# An antibody Fv against a bacterial DUF411 protein

A helical glutamine stands out on this face of the target, a bacterial DUF411 domain-containing protein, with a mixed hydrophobic and polar sheet nearby and an arginine-bearing stretch further along. Nothing here is measured: structures and binding effects alike are computational predictions.

Target: MSAEAATARPGPTPAEAPEAEESPEVVVYKTATCGCCSAWIEHLEAAGFRVTAHDERDLTAVKNQLGVPGPVRSCHTALVDGYVIEGHVPADVIRRLLEERPQVAGVAVPGMPIGSPGMEVPGRPADRYDVVTFDGRGRTEVYESR

Starting Fv: VH: QVQLQESGPGLVAPSQSLSITCTVSGFPLTKYIVNWVRQPPGKGLEWLGMILSPGVLGYNSALKSRLSISKDNSKSQVFLKMNSLHTDDTARYYCARTFQRAMDYWGQGTTVTVSS VL: DIVLTQSPASLSASVGETVTITCRASGNAADLIAWYQQKQGKSPQLLVYYGDNLADGVPSRFSGSGSGTQYSLKINSLQPDDFGSYYCQHLKLPLTFGGGTKLEIK

The predicted pose of the binder on its target:
């Protein structure tokens, strides 16, 4: 069965409670009126993530609390399984992050590049952009280029 | 001035539930992560979980099935609930504010004894 | 989950001495390490975050260092007020503390 389908899960008997495929939970902080943030959330949900969004008036405080370096900041900040996800990070890169478990604080797509998930503009070619890792001291490395 | 103060039941019987309230002042609860940490007598610190408006960001894996953290921003209060208490849950319970993912301000703690 | 092993578990030192406490992580902690001081009967207090940043109000005789799996807290010119327990903490969820180091007056 596709990895998404039948038997792919290293789990026990298909009992009632736990089992099945576990959907990763993503907690997102955004402003109430951020359309591109909502589009990004839809992208994650379509990829099988379970998203809980919180509208905040001041994301600067959230980003400071979660240690998001200034140079990589974007319009929203999310947390998944201990990793900070900053900005329009593609769902497949988040899955790579959760599989590889690199020793970093999080990943970011700085700014809002056109064509990143949730920033698609019909008729406009996508910008190239990097997904970068960041550590506790704000050091970054390219994780994946798109 | 930033302050956190825990208020709890003191003595609780095994199998019952524990409820502790952390009342904060000097900072807006909506903008700061608050943690719960406990310390059994003579032992080290154990993180229990943390919350940032309004969702819980995580729980201690071993205790997750018995823990619930919530808050009331209008009352500047964070709540810890723990079900199915054991004598091993005897500890001093702290709430602490996050700064850069570390905990910069701590309450004085409240001791909870789980005993028959 | 990252396991933090502190050493030594206890040590004795005199006022004026310099001591170093270590924290070894079971995997690369990515500089996401904090240090706390807890005096007898009191709440913990933050000393260092992200490996080497001093928290506000902490005297410069305290310093943090390290990378990867090895982190240290150094205390220069010990003062009487520095005796107590010290804990390292990993700052990535789930948060974990080291077992502590008790610093006693000799």

Numbering is sequential along each chain. Antibody residues are always marked heavy or light, and all others belong to the target. Initially, the heavy chain meets Gln65 and the sheet around Tyr29, while light Asp31 and light Asp52 form salt bridges with Arg139 and Arg137, respectively. Each variant is compared with the baseline, the best design so far.

## 1. Heavy 32 and 99, light 32

Asparagine replaces heavy Tyr32, which grazes Gln65; arginine replaces heavy Phe99, which has no steady contact; and threonine replaces light Leu32, which rests against Ala105. These mutations seem strongly unfavorable to predicted binding, and the baseline stays. No reliable pose emerges, so the contacts cannot explain the loss.

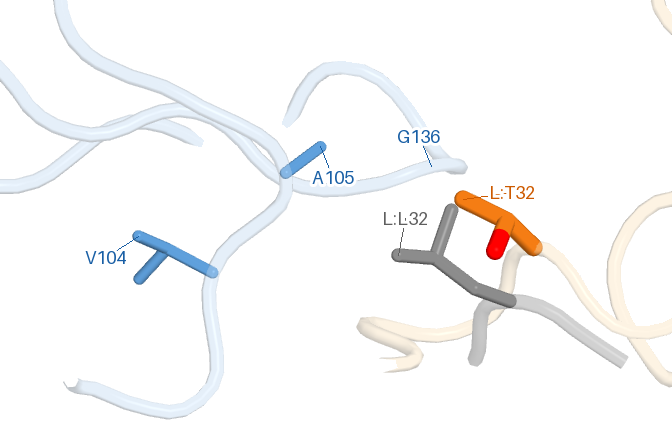
Threonine in place of light Leu32 near Val104, Ala105 and Gly136, with the old side chain gray, the new one orange and target residues blue. These views use one predicted model apiece and draw its polar contacts as dashes; the discussion ignores those that don't recur across predictions.

## 2. Heavy 32 and 57

Valine goes in place of heavy Tyr32, beside Gln65, and isoleucine in place of heavy Leu57, which leans on Tyr29. Predicted association is disfavored relative to the baseline, and the pose is uncertain. Both newcomers branch close to the backbone, which might strain their loops.

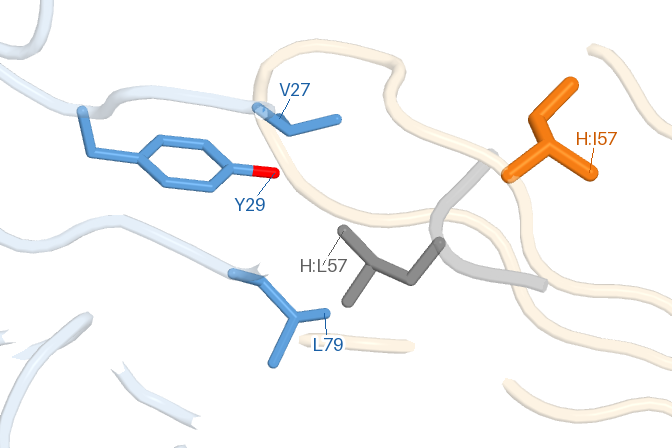
Isoleucine in place of heavy Leu57, overlaid on the earlier pose, with Val27, Tyr29 and Leu79.

## 3. Heavy 33, light 28 and 52

Tyrosines replace heavy Ile33, which contacts Gln65 and hydrogen-bonds to it through the backbone, and light Asn28, which touches Gln103. Glutamate replaces light Asp52, the partner of Arg137. The computed effect is a reduction in binding. The rings may be too bulky, but without a dependable pose that remains a guess.

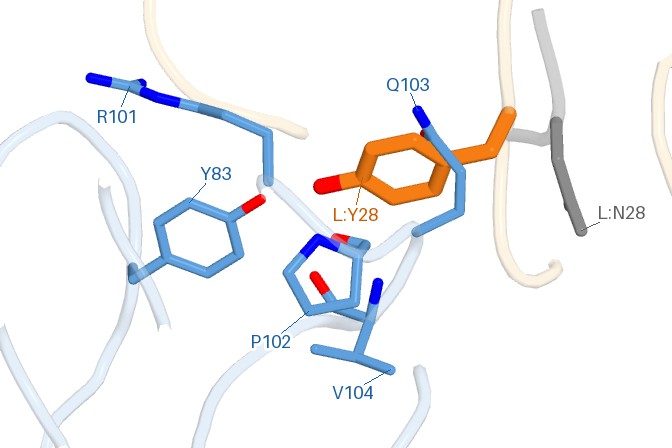
Tyrosine in place of light Asn28, overlaid on the earlier pose, near Tyr83, Gln103 and Val104.

## 4. Light 30 and 93

Isoleucine replaces light Ala30, which sits against Val104, and asparagine replaces light Leu93, which brushes Leu79 and Gly82. The modelled complex seems more loosely bound, and the starting design remains the baseline. The pose is unresolved, though limited room beside Val104 is one possible reason.

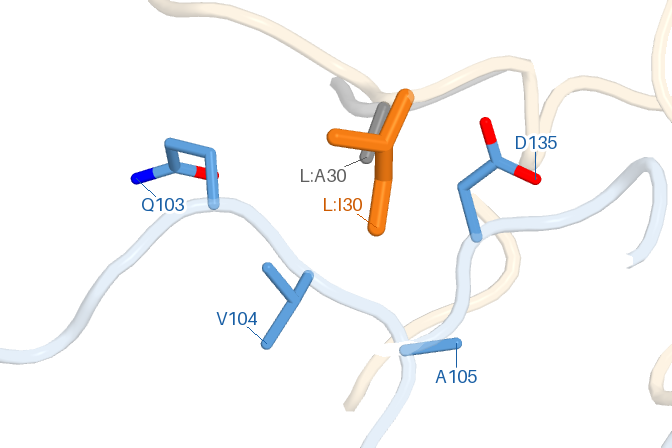
Isoleucine in place of light Ala30, near Gln103, Val104, Ala105 and Asp135.

## 5. Heavy 31 and 33, light 32

Valine replaces heavy Lys31, next to Ala61; histidine replaces heavy Ile33, at Gln65; and tryptophan replaces light Leu32, at Ala105. The combination appears highly unfavorable to predicted binding and is dropped. No pose can be trusted, but putting rings at two aliphatic contacts could crowd the interface.

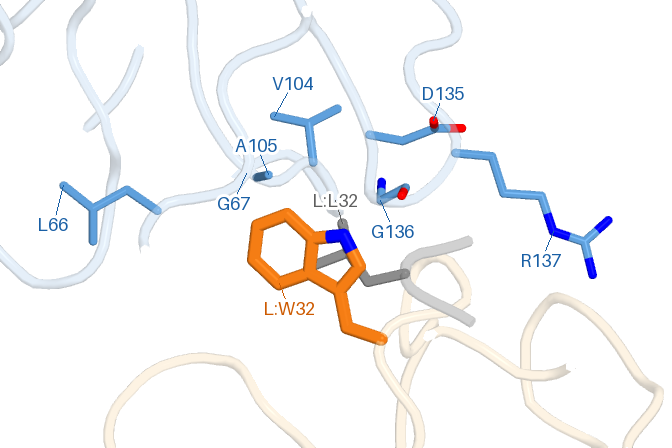
Tryptophan in place of light Leu32, near Leu66, Ala105 and Gly136.

## 6. Light 52 and 93

Glutamate replaces light Asp52, paired with Arg137, and asparagine replaces light Leu93, at the fringe of Leu79 and Gly82. For this binder, predicted association is favored, and it becomes the baseline.

Light Glu52 keeps the salt bridge, and light Asn93 settles against Gly82. The backbone of heavy Ser53 now hydrogen-bonds to Tyr29 and His54, and that of heavy Lys31 to Gln65, while heavy-chain contacts with Glu56, Ala61 and Val62 go. A longer acid or a more polar edge may let the Fv seat differently. Both mutations appeared in losing variants, so a combination's result says little about each member.

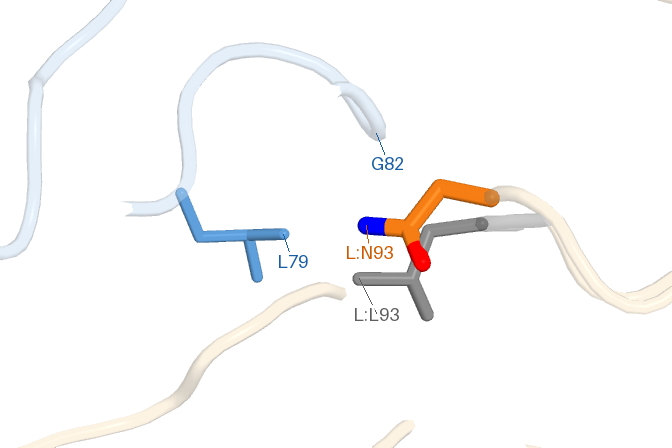
Asparagine in place of light Leu93, with Leu79 and Gly82.

## 7. Heavy 100, light 52

Glutamate replaces heavy Gln100, which hydrogen-bonds to the backbone of Asn64, and light Glu52, paired with Arg137, reverts to aspartate. The predicted effect is weaker binding, with no clear pose. Glutamate lacks glutamine's amide donor and would be repelled by a backbone carbonyl, although the shorter light-chain acid could also contribute.

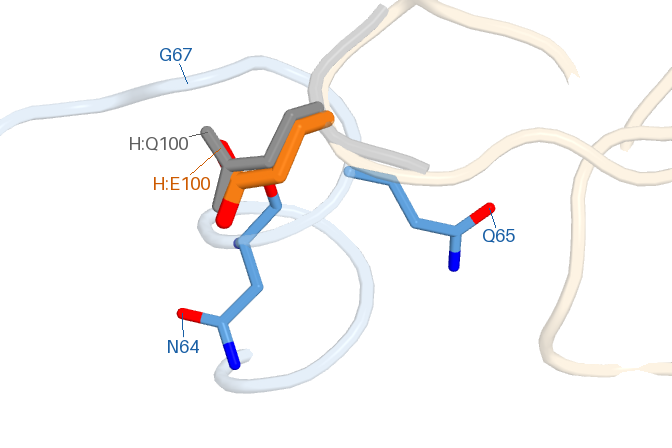
Glutamate in place of heavy Gln100, near Asn64, Gln65 and Gly67.

## 8. Heavy 98 and 101, light 30

Tyrosine replaces heavy Thr98, which lies against Gln65. Methionine replaces heavy Arg101, which touches Leu66 and hydrogen-bonds to the backbones of Gln65, Leu66 and Ala105. Histidine replaces light Ala30, backbone-bonded to Gly136. The modelled complex seems far more loosely bound, and its pose is unreliable. Methionine cannot supply arginine's side-chain hydrogen bonds, and either ring might add crowding.

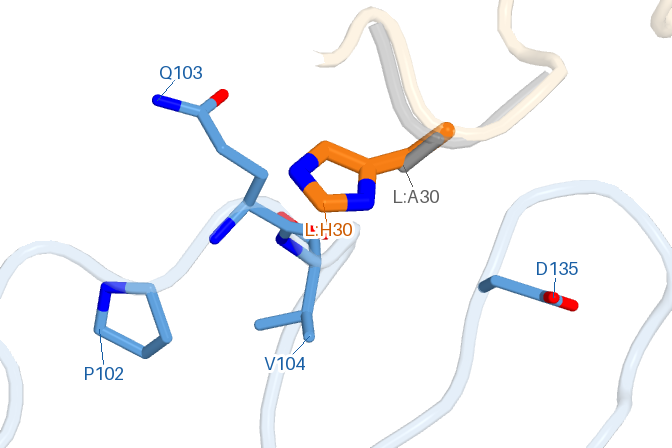
Histidine in place of light Ala30, overlaid on the earlier pose, near Gln103, Val104 and Asp135.

## 9. Heavy 54 and 98

Aspartate replaces heavy Pro54, nestled against Thr52 and His54, and isoleucine replaces heavy Thr98, beside Gln65. The pair seems very unfavorable to predicted binding. No convincing pose results, but exchanging a rigid, nonpolar ring for a charge could disturb the fit of CDR-H2 to the sheet.

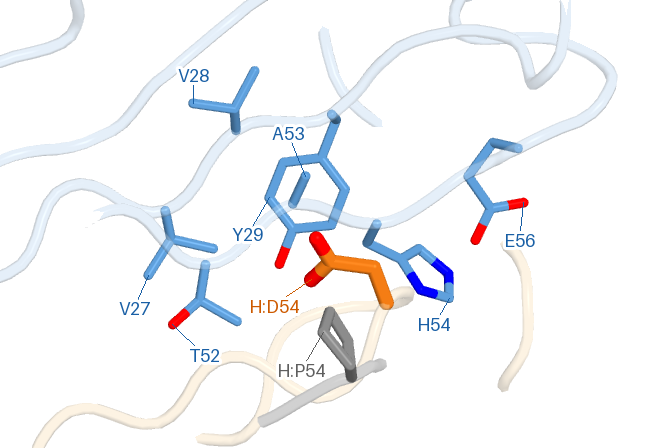
Aspartate in place of heavy Pro54, overlaid on the earlier pose, near Tyr29, Thr52 and His54.

## 10. Heavy 54, light 93

Glutamate replaces heavy Pro54, at Thr52 and His54, and light Asn93, against Gly82, reverts to leucine. Predicted association is disfavored relative to the baseline.

The pose shifts: heavy Glu54 finds no steady partner, and light Leu93 only skims Leu79 and Gly82. Heavy Ser53 loses its backbone bonds to the sheet, and gains elsewhere, including a salt bridge from heavy Lys31 to Asp58, apparently do not compensate. Both acids tried here may suit the sheet less than proline, though neither is tested alone.

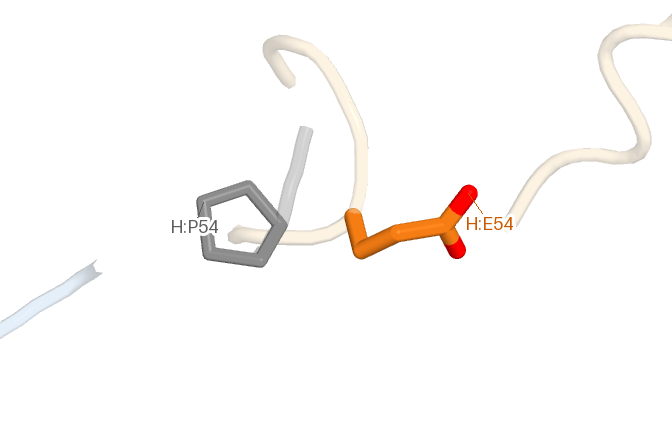
Glutamate in place of heavy Pro54, with the old binder overlaid on the new pose and no target residue close enough to draw.

## 11. Light 28 and 52

Isoleucine replaces light Asn28, beside Gln103, and lysine replaces light Glu52, the partner of Arg137. The computed effect is a large reduction in binding, and the baseline holds. The pose is uncertain, but turning a salt bridge into a pair of positive charges is a plausible cause.

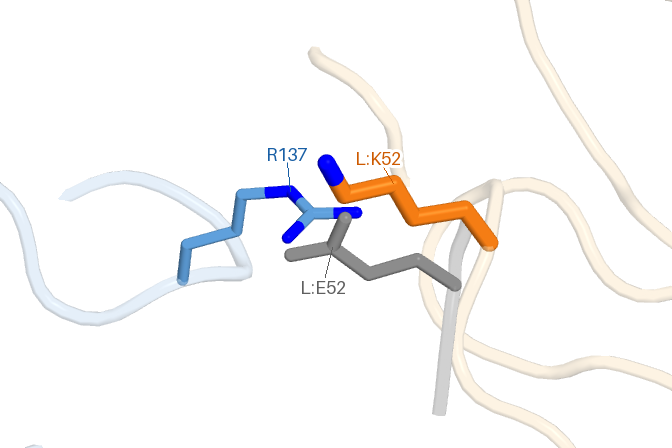
Lysine in place of light Glu52, with Arg137.

## 12. Heavy 31, 32 and 53

Methionine replaces heavy Lys31, backbone-bonded to Gln65; glutamine replaces heavy Tyr32, which leans on Gln65; and leucine replaces heavy Ser53, backbone-bonded to Tyr29 and His54. The modelled complex seems more tightly bound, and all three mutations enter the baseline.

Heavy Met31 keeps its backbone bond and reaches Tyr29, Glu56 and Val62, while heavy Gln32 hydrogen-bonds to Gln65. Heavy Leu53 retains the bond to Tyr29 and lies against His54, and heavy Pro54 also meets Tyr29, though light Asn93 leaves Gly82. More nonpolar coverage of the sheet and an amide partner for Gln65 may both help.

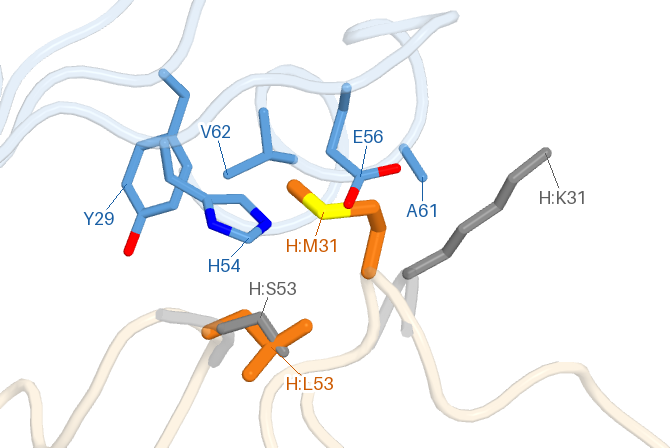
Methionine in place of heavy Lys31 and leucine in place of heavy Ser53, near Tyr29, His54, Glu56 and Val62.

## 13. Light 31 and 52

Lysine replaces light Asp31 and tryptophan replaces light Glu52. Both acids form salt bridges with Arg137, and light Asp31 also lies near the like-charged Asp135. These mutations seem strongly unfavorable to predicted binding and are discarded.

Both new side chains still touch Arg137, but the salt bridges are gone and light Lys31 brings a positive charge alongside it. Heavy Pro54 also loses Tyr29 and His54. Charge pairing probably matters more here than contact alone.

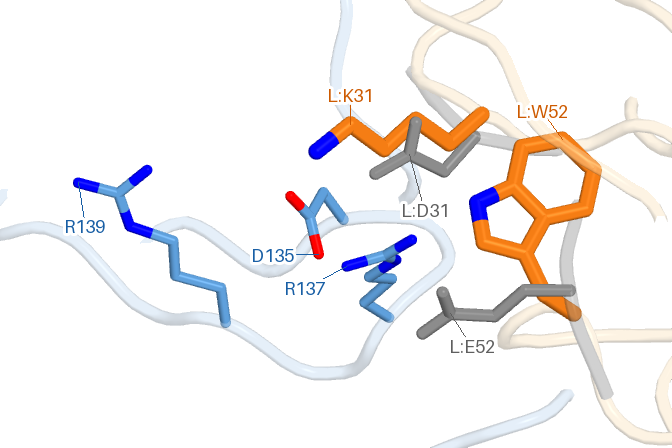
Lysine in place of light Asp31 and tryptophan in place of light Glu52, with Asp135, Arg137 and Arg139.

## 14. Heavy 52 and 53

Serine replaces heavy Leu52, which covers Tyr29 and Val62, and tryptophan replaces heavy Leu53, which touches His54 and bonds to Tyr29 through its backbone. Predicted association is sharply disfavored, with no trustworthy pose. Serine may leave a gap, while tryptophan may overfill the neighboring space.

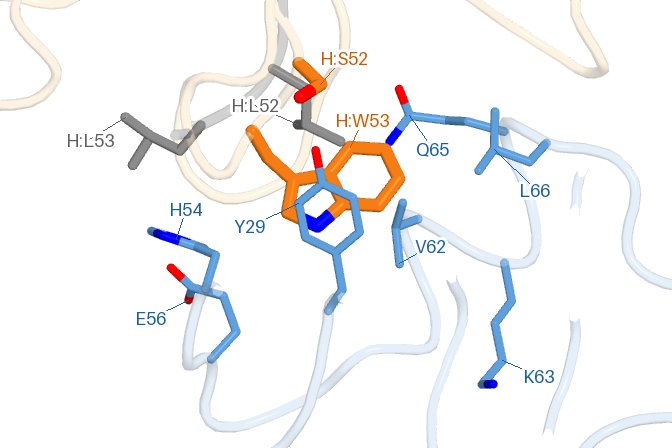
Serine in place of heavy Leu52 and tryptophan in place of heavy Leu53, overlaid on the earlier pose, near Tyr29, His54 and Val62.

## 15. Heavy 57, light 50

Valine replaces heavy Leu57, which contacts Leu79, and serine replaces light Tyr50, which rests on Gly136. The predicted effect is an improvement in binding, giving a new baseline.

Light Ser50 hydrogen-bonds to the backbone of Gly136. Heavy Val57 has no steady contact, but heavy Leu52 takes over Leu79 and reaches Val27, and heavy Leu53 lies against Tyr29. Heavy Met31 gives up Glu56 and Val62, and heavy Ile33 no longer presses on Gln65. Smaller side chains may let neighbors settle closer, though the credit cannot be divided.

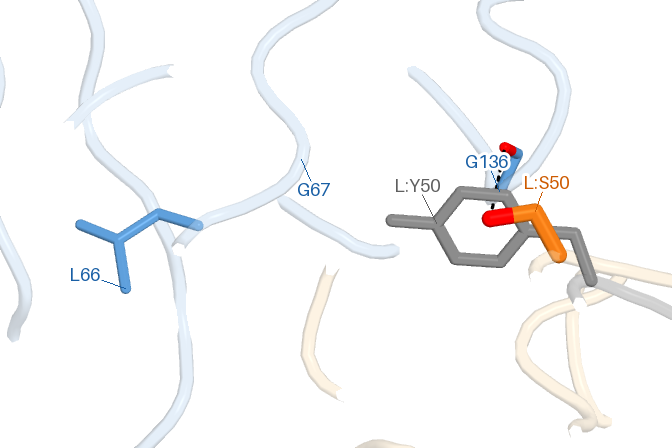
Serine in place of light Tyr50, near Leu66, Gly67 and Gly136.

## 16. Heavy 52 and 101

Isoleucine replaces heavy Leu52, against Val27 and Leu79. Glycine replaces heavy Arg101, which touches Leu66 and hydrogen-bonds to the backbones of Gln65, Gly82 and Ala105. The modelled complex seems much more loosely bound, so neither mutation is kept.

In a shifted pose, heavy Gly101 retains only the backbone bond to Gln65, heavy Ile52 just grazes Tyr29 and Leu79, and heavy Pro54 loses Val27, Tyr29 and Thr52. Two anchors have probably weakened at once.

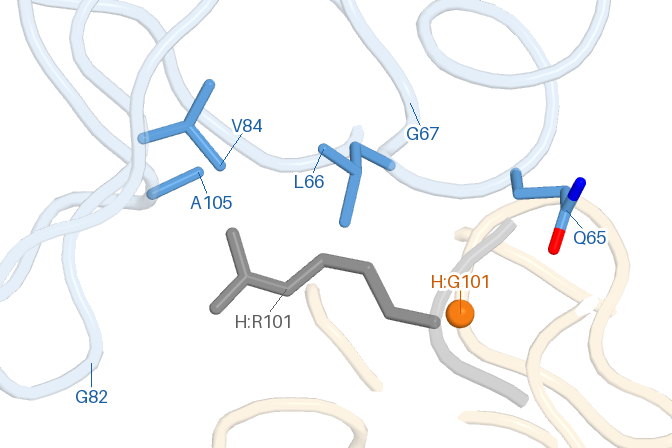
Glycine in place of heavy Arg101, near Gln65, Leu66, Gly82 and Ala105.

## The resulting design and what the target wants

The best design is variant 15, carrying heavy Met31, Gln32, Leu53 and Val57 and light Ser50, Glu52 and Asn93. It is predicted to bind far better than the start, with moderate confidence in the interface.

Final Fv: VH: QVQLQESGPGLVAPSQSLSITCTVSGFPLTMQIVNWVRQPPGKGLEWLGMILLPGVVGYNSALKSRLSISKDNSKSQVFLKMNSLHTDDTARYYCARTFQRAMDYWGQGTTVTVSS VL: DIVLTQSPASLSASVGETVTITCRASGNAADLIAWYQQKQGKSPQLLVYSGENLADGVPSRFSGSGSGTQYSLKINSLQPDDFGSYYCQHLKNPLTFGGGTKLEIK

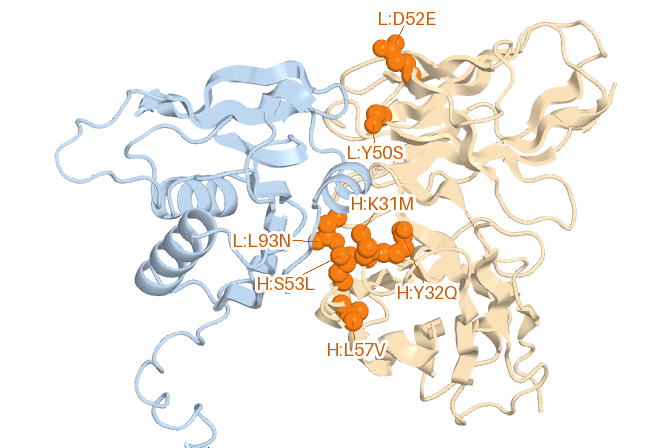
The final complex, with the target pale blue, the binder pale orange and the mutated side chains as orange spheres.

Since mutations always come in groups, the preferences at single positions are inferences. Around Gln65, the predictions favor hydrogen bonding from the backbones of heavy Met31 and heavy Ile33 and from glutamines at heavy 32 and 100. Heavy Arg101 supplies length and donors, lying along Leu66 and reaching the backbones of Gly82 and Ala105.

On the sheet, they favor moderate nonpolar side chains: leucines at heavy 52 and 53 and proline at heavy 54, together covering Val27, Tyr29, Thr52, His54 and Leu79. Arg137 and Arg139 call for acids at light 31 and 52, while Gly136 suits small residues, alanine at light 30 and serine at light 50, that bond to its backbone.

The predictions argue against positive charge facing Arg137, acids at heavy 54 or 100, loss of heavy Arg101, and bulky rings at heavy 33, 53 and 98 or light 30 and 32.